Mutating a minibinder against the sulfur carrier protein ThiS

The target is ThiS from Candidatus Binatus sp.: MPGSIATSITLNGDSYPLDADTPLTALLERLNMRRGRVAVEINREIVLKANYDATMVRAGDNVEIINFVGGG

The starting binder is: SAVRKFRLWAQLLIDILRDAAAETKDPKLRADLKRFVGQVNEILRTLEVDVKEGFRQMMALGDEVLRVAGGANPDLAAATKQFMQFLRRNQ

Predicted starting complex, target first:
Amino acid sequence: MPGSIATSITLNGDSYPLDADTPLTALLERLNMRRGRVAVEINREIVLKANYDATMVRAGDNVEIINFVGGG
Amino acid sequence: SAVRKFRLWAQLLIDILRDAAAETKDPKLRADLKRFVGQVNEILRTLEVDVKEGFRQMMALGDEVLRVAGGANPDLAAATKQFMQFLRRNQ
């Protein structure tokens, strides 16, 4: 079979594959960022934590994330 | 860019400061933690017009956060130290 043409986002300056519109919470799980705290910016707007559940990430989005994990 | 990462670190620190203020039963520490949130927001405004001054002010605030609250909240201490490391690397 021909390989899928992956769609992508820019994630922290690098291309990152995204096969379909993806909830932000699912992207964070995929990145193994469920532990600790995150701060997220999509298309130069910070995403408030209250809006995480309602926020979708789509191909072409410019996403910046930091993740802080404390002592354990 | 460094400015984008600064803003993200600042938001993460604000979240930790607010949680620490809500959790502590020490009213003086709670007041200090709330004041620190205000100071981070002021520094974000400074950053918009003078990036070097924003970085300097955030480094100075980080020192004070560690002195006043670092012993009481390990996650706050660690996050503050990591933000200060970021600041040093990007000046």
């Amino acid at each position: 079979m021909p390989g899928s043409i992956a769609t992508s986002i820019t994630l922290n300056g690098d291309s990152y594959p995204l096969d379909a519109d993806t909830p932000l919470t699912a992207l964070l799980e995929r990145l193994n960022m469920r532990r600790g705290r995150v701060a997220v910016e999509i298309n130069r707007e910070i995403v408030l934590k209250a809006n995480y559940d309602a926020t979708m990430v789509r191909a072409g989005d410019n996403v910046e994330i930091i993740n802080f994990v404390g002592g354990g | 860019s460094a400015v984008r990462k600064f803003r993200l670190w600042a938001q993460l620190l604000i979240d930790i400061l607010r949680d620490a203020a809500a959790e502590t039963k020490d009213p003086k520490l709670r007041a200090d933690l709330k004041r620190f949130v205000g100071q981070v927001n002021e520094i974000l405004r400074t950053l918009e017009v003078d990036v070097k001054e924003g970085f300097r002010q955030m480094m100075a605030l980080g020192d004070e956060v560690l002195r006043v609250a670092g012993g009481a909240n390990p996650d706050l201490a660690a996050a503050t130290k990591q933000f200060m490391q970021f600041l040093r690397r990007n000046q």

All structures and binding effects here are computed predictions, not experimental measurements.

Problem 1. What does K5V, in the binder's first helix, do to the starting design?

Solution. Predicted binding is stronger, and this variant becomes the incumbent, the best design so far and the base for the next step. Binder K5 forms a salt bridge with target E64, which valine only grazes. Binder R4 keeps its own bridge to E64 and now packs against target E41, so the lysine's charge may be redundant.

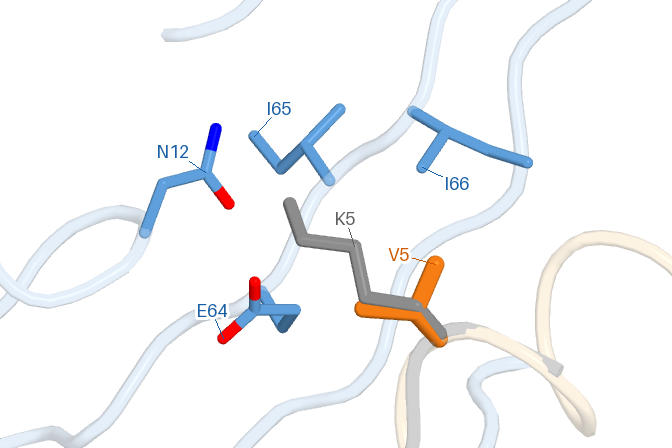
K5V is shown with target N12, E64, I65 and I66, with the old side chain gray, the new one orange and target residues blue. These views use one predicted model apiece and draw its polar contacts as dashes; the text goes by what most predictions agree on, which may be fewer bonds.

Problem 2. How does R4Q compare with the incumbent?

Solution. It weakens predicted binding and is dropped. Glutamine still packs and hydrogen bonds at target E41, but arginine's salt bridges to target E41 and E64 and its hydrogen bond to target N62 disappear. Pairing with these acids seems to outweigh the like charge of nearby target R44.

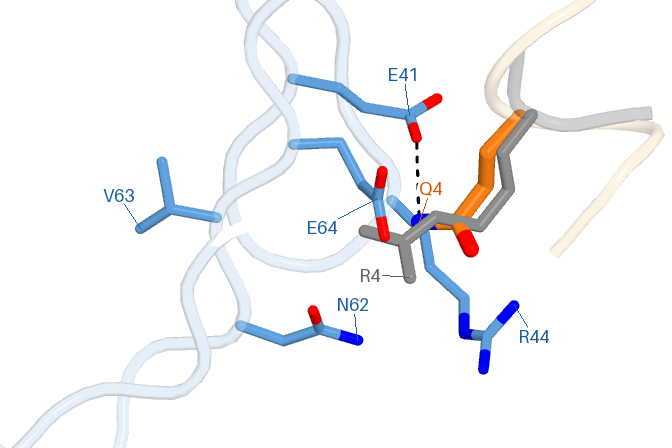
R4Q is shown with target E41, R44, N62, V63 and E64.

Problem 3. What follows from I16T+V49R+G54A+Q91S?

Solution. Predicted binding is stronger, and all four mutations enter the incumbent. Only position 16 touches the target: isoleucine packs against target R37 and F68, while the smaller threonine just brushes F68. Binder L12 gains contact with target V38, and binder P74 with target G71 and G72. Binder D19 loses its salt bridge to target R37, and binder R4 loses some contacts. No single mutation can be credited.

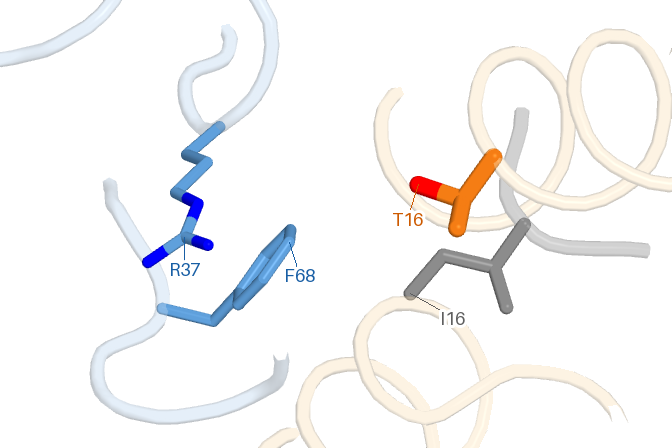
I16T is shown with target R37 and F68.

Problem 4. What is the effect of R4K+Q11E, both in the first helix?

Solution. Predicted binding is far weaker, with no reliable placement on the target, so the incumbent stays. Lysine keeps the charge of binder R4 but lacks its broad hydrogen-bonding group. Glutamate puts a charge where binder Q11 rests on hydrophobic target I46. Either could be responsible.

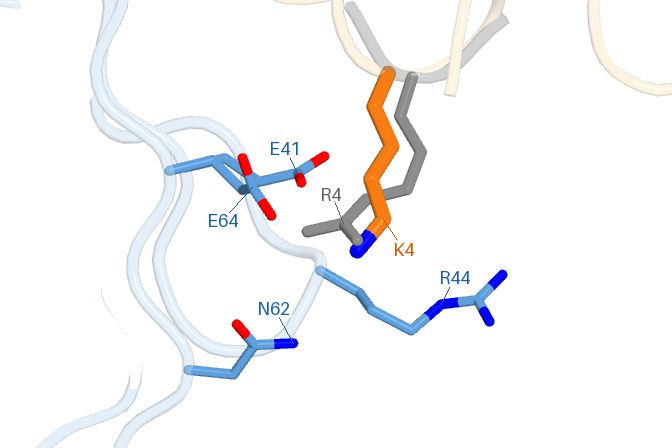
R4K is shown with target E41, R44, N62 and E64.

Problem 5. How does the binder fare with L12V+D75V, in its first and fourth helices?

Solution. The pair gives weaker predicted binding and is set aside. Valine at 12 keeps target V38, I66 and F68, trading R37 for A39. Valine at 75 packs against the target but cannot reproduce aspartate's salt bridge to target R37 or its hydrogen bond to the backbone of target G72. Those polar losses are a plausible cause, though the mutations are not separated.

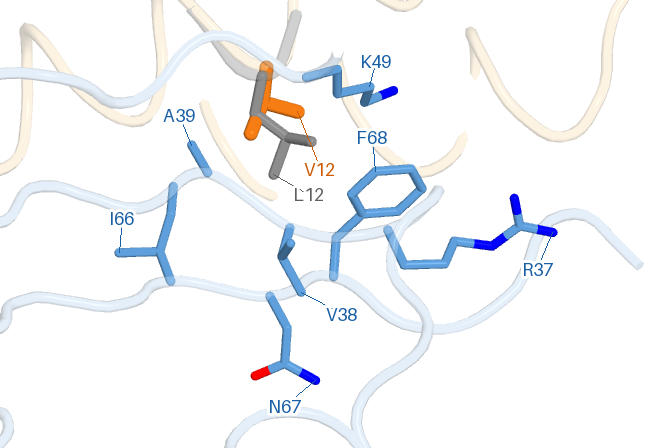
L12V is shown with target R37, V38, A39, K49, I66, N67 and F68.

Problem 6. What does D75W do alone?

Solution. Predicted binding becomes much weaker, and D75 stays. Tryptophan lies against target R37, F68 and G70, without the salt bridge or backbone hydrogen bond. Binder P74 also leaves target G71 and G72, and binder W9 leaves target F68. The site appears to suit a short acid that can hold both the arginine and the glycine-rich tail.

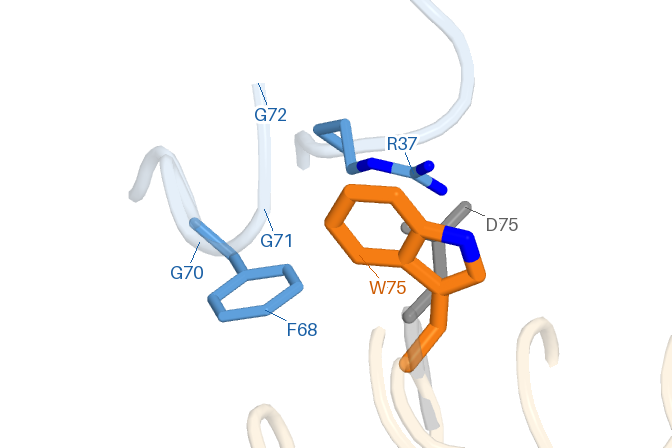
D75W is shown with target R37, F68, G70, G71 and G72.

Problem 7. Where does W9Y+D75Q leave the design?

Solution. Predicted binding is far weaker, no dependable complex emerges, and the pair is discarded. Tyrosine offers a smaller ring where binder W9 covers target I66 and F68, and neutral glutamine cannot form a salt bridge with target R37. Both may contribute.

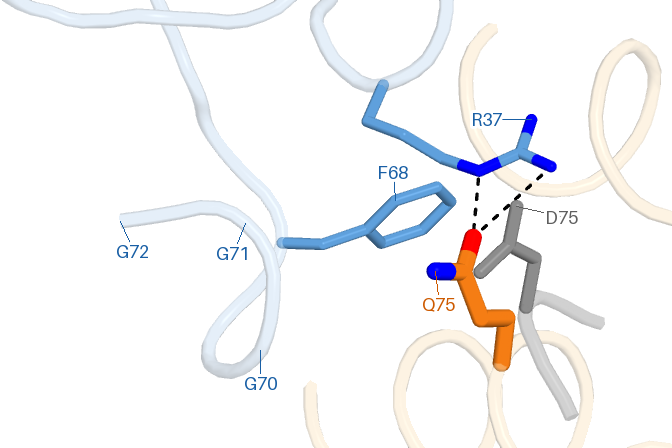
D75Q is shown with target R37, F68, G70, G71 and G72.

Problem 8. What comes of T16L+A79W, in the first and fourth helices?

Solution. The incumbent stands, as predicted binding is much weaker. Leucine packs on target R37 and F68, which threonine hardly reaches, and tryptophan adds target I66 to alanine's contact with F68. Binder D19 regains target R37. However, binder W9 and L12 both lose F68, suggesting that the added bulk displaces existing packing.

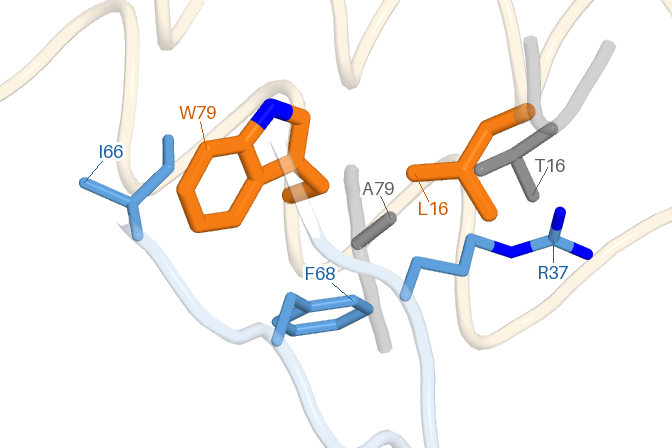
A79W and T16L are shown with target R37, I66 and F68.

Problem 9. How does R4L+L12A perform?

Solution. Predicted binding is far weaker, and neither mutation is kept. Leucine at 4 only skims target E41 and R44, with no charge for the acidic patch. Alanine at 12 retains target F68 but loses R37, V38 and I66. Both ionic and hydrophobic contacts go, so their shares of the cost are unknown.

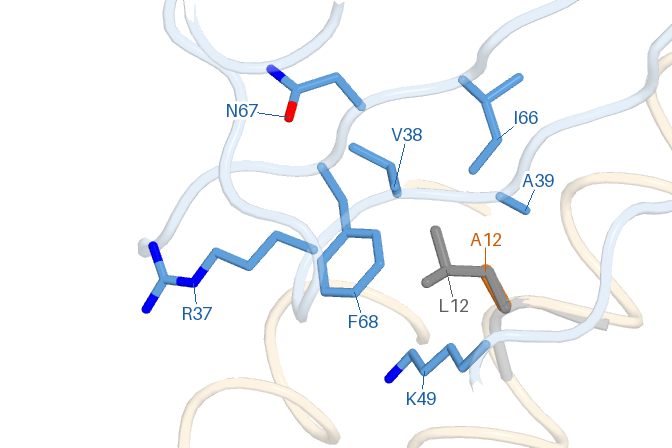
L12A is shown with target R37, V38, A39, K49, I66, N67 and F68.

Problem 10. What happens with L8P+L12P+D75I+A78L?

Solution. The set is rejected, with much weaker predicted binding and no trustworthy pose. Binder L8 normally lies across target A39, V40, E41, E64 and I66, and prolines at 8 and 12 probably disrupt the helix presenting it. Isoleucine also removes the acid at 75, while leucine enlarges position 78 beside target F68.

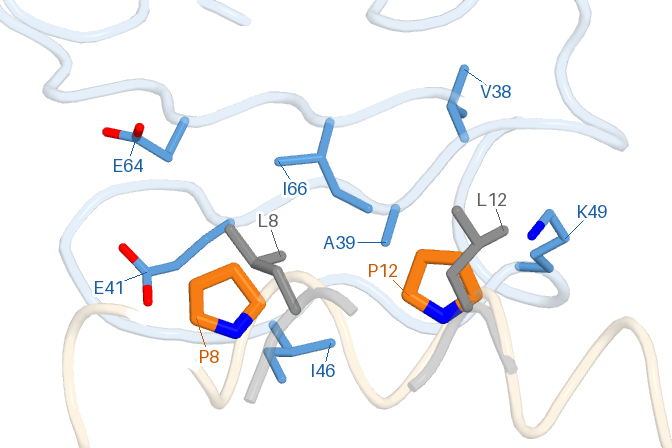
L12P and L8P, laid onto the earlier design's pose, are shown with target V38, A39, E41, I46, K49, E64 and I66.

Problem 11. What does V5T+L12F do in the first helix?

Solution. It makes predicted binding far weaker, leaves the pose uncertain and is not kept. Binder V5 has only marginal contact with target I66, whereas binder L12 sits among target R37, V38, I66 and F68. A poorly fitting rigid ring at 12 is the likelier cause, but threonine is not tested alone.

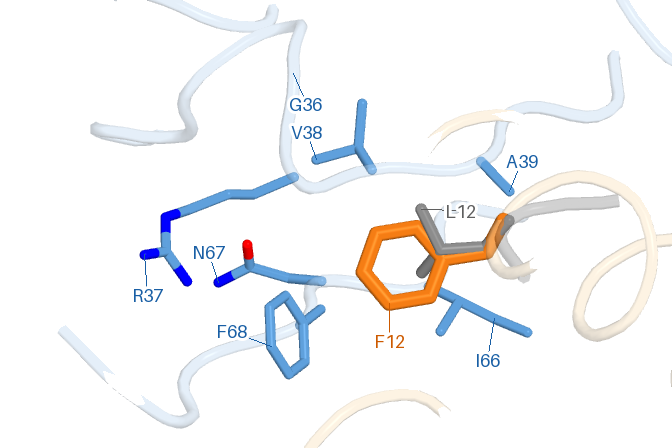
L12F is shown with target G36, R37, V38, A39, I66, N67 and F68.

Problem 12. How does W9Y+T16L+P74H+D75E compare?

Solution. Predicted binding is much weaker, so the incumbent remains. Tyrosine keeps target I66 but loses F68, leucine packs on target R37, and histidine gives up proline's contacts with target G71 and G72. Glutamate preserves the salt bridge to R37 but loses F68 and the G72 hydrogen bond. Binder L12 also leaves F68. Keeping the charge at 75 does not suffice in this combination.

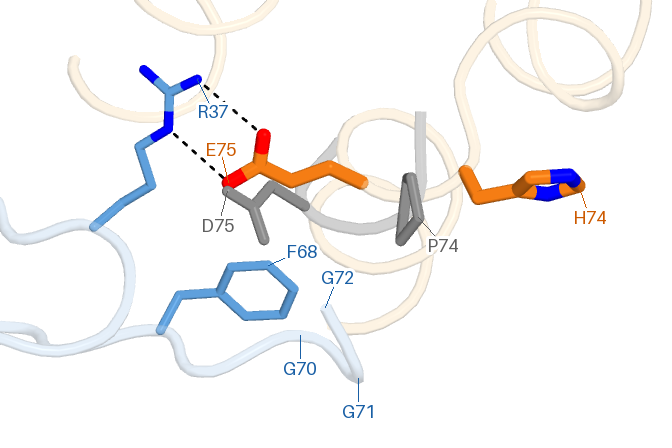
D75E and P74H are shown with target R37, F68, G70, G71 and G72.

Problem 13. What is the result of D15Y+A79V, in the first and fourth helices?

Solution. Predicted binding is stronger, and both mutations join the incumbent. Tyrosine gives up aspartate's salt bridge with target K49, but still packs against it and hydrogen bonds to its backbone. Valine, like alanine, packs on target F68, perhaps more snugly. Binder R4 regains its hydrogen bond to target N62, while binder L12 loses target R37. The gain belongs to the pair.

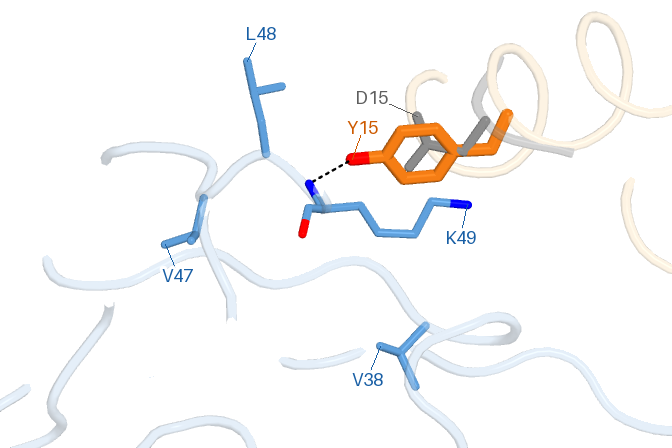
D15Y is shown with target V38, V47, L48 and K49.

Problem 14. What does V5L+R7Q+L12M+Y15A do to the new incumbent?

Solution. Predicted binding is far weaker, without a reliable pose, and the set is dropped. Binder V5 and R7 are peripheral to the interface. Likelier causes are alanine removing the ring that meets target K49, and flexible methionine replacing the leucine against target V38, A39, I66 and F68.

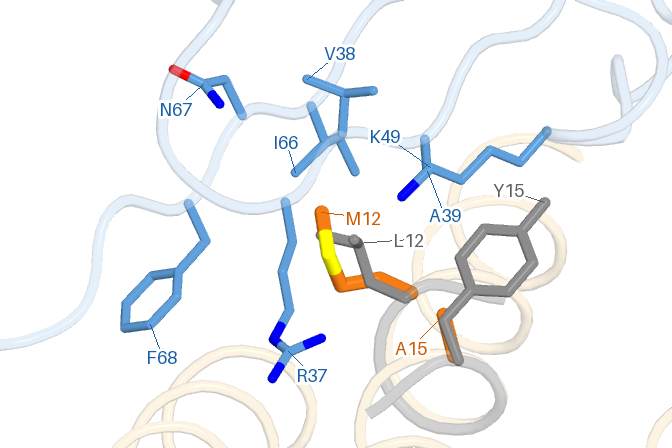
L12M and Y15A are shown with target R37, V38, A39, K49, I66, N67 and F68.

Problem 15. How does L8M+L12M+V79W+Q82F fare?

Solution. With much weaker predicted binding and no convincing placement, it is discarded. Both central leucines change shape, and large rings may crowd target F68. Phenylalanine also lacks the amide with which binder Q82 can hydrogen bond to the backbone of target V69. The individual effects cannot be resolved.

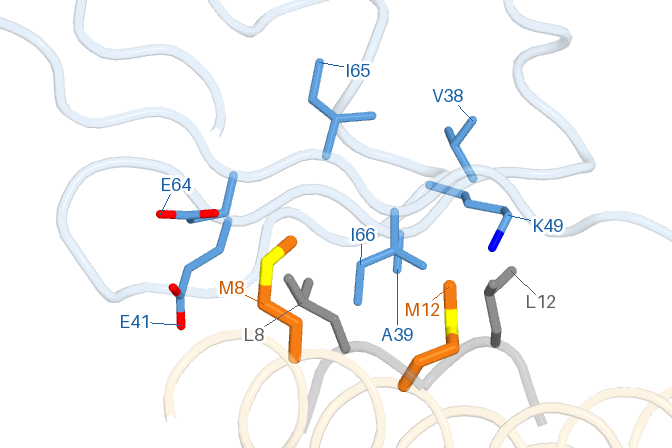
L8M and L12M are shown with target V38, A39, E41, K49, E64, I65 and I66.

Problem 16. What follows from Q11L+L12Q+D75Q+V79I?

Solution. Predicted binding is far weaker and the pose is unreliable, leaving the incumbent in place. Glutamine puts a polar group into the hydrophobic contact at 12 and removes the charge facing target R37 at 75. Leucine at 11, near target I46, and isoleucine at 79, near target F68, could also contribute.

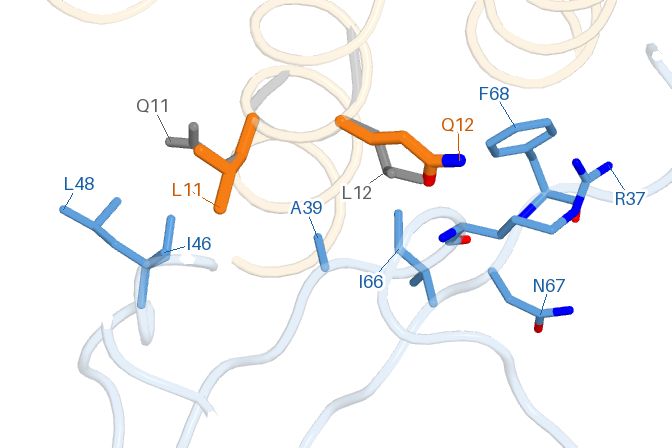
L12Q and Q11L, laid onto the earlier design's pose, are shown with target R37, A39, I46, L48, I66, N67 and F68.

Problem 17. What is the effect of L8F+Q11W+L12Y+Q82D?

Solution. This set is also dropped, for much weaker predicted binding and no dependable complex. Three aromatic rings on one face of the first helix may keep it from seating against target A39 and I66. Aspartate at 82 is shorter than glutamine and may not maintain the hydrogen bond to target V69.

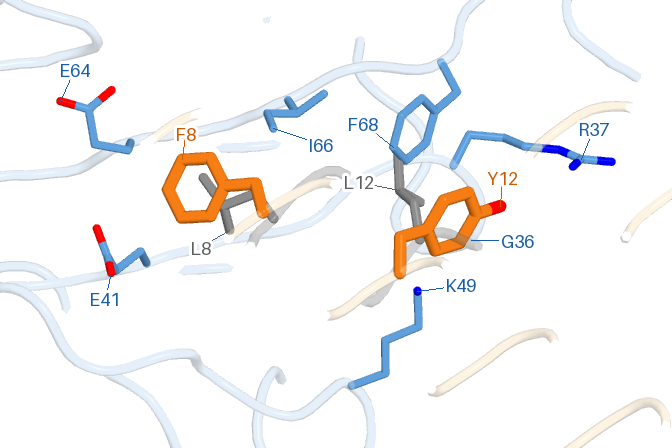
L8F and L12Y are shown with target G36, R37, E41, K49, E64, I66 and F68.

Problem 18. What does Q11L do alone?

Solution. Predicted binding is far weaker, and Q11 stays. Glutamine lightly touches target A39, I46 and L48, while leucine packs on I46, which by itself does not explain the loss. Elsewhere, binder L12, T16 and D19 gain target R37, while L12 loses target F68 and binder P74 loses target G71 and G72. The binder seems to shift toward R37 at the expense of F68 and the tail.

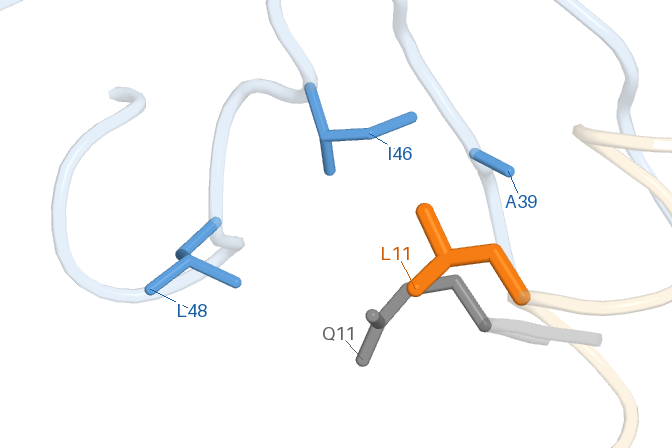
Q11L is shown with target A39, I46 and L48.

The best design comes from step 13 and carries K5V+D15Y+I16T+V49R+G54A+A79V+Q91S. Its predicted binding is far stronger than the start's, and its interface is modelled with confidence. Its sequence is: SAVRVFRLWAQLLIYTLRDAAAETKDPKLRADLKRFVGQVNEILRTLERDVKEAFRQMMALGDEVLRVAGGANPDLAAVTKQFMQFLRRNS

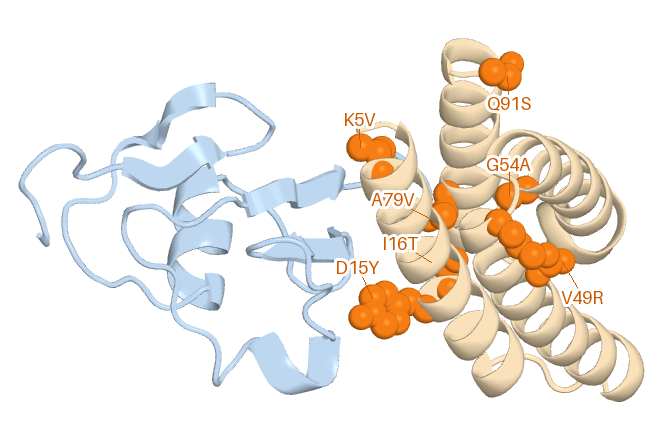
The whole final complex is shown with the target pale blue, the binder pale orange and side chains that differ from the start as orange spheres.

The predictions favor a closely fitted hydrophobic center. Binder L8, W9 and L12 cover the target surface from V38 to F68 by way of A39 and I66, while the small A78 and V79 flank target F68. Polar anchors surround this center: arginine at 4 for the acidic patch at target E41, aspartate at 75 for target R37 and the G72 backbone, and glutamine at 82 for the target V69 backbone. Proline at 74 rests on the target's glycine tail, tyrosine at 15 meets target K49, valine is preferred to lysine at 5, and glutamine to leucine at 11.

The predictions argue against neutralizing positions 4 or 75, placing prolines within the first helix, adding large rings around target F68, and gaining contact with target R37 at the cost of F68. Every variant that replaces binder L12 has weaker predicted binding, although each carries other mutations too. The evidence is most direct at binder positions 4, 5, 11 and 75, where single mutations isolate the effect.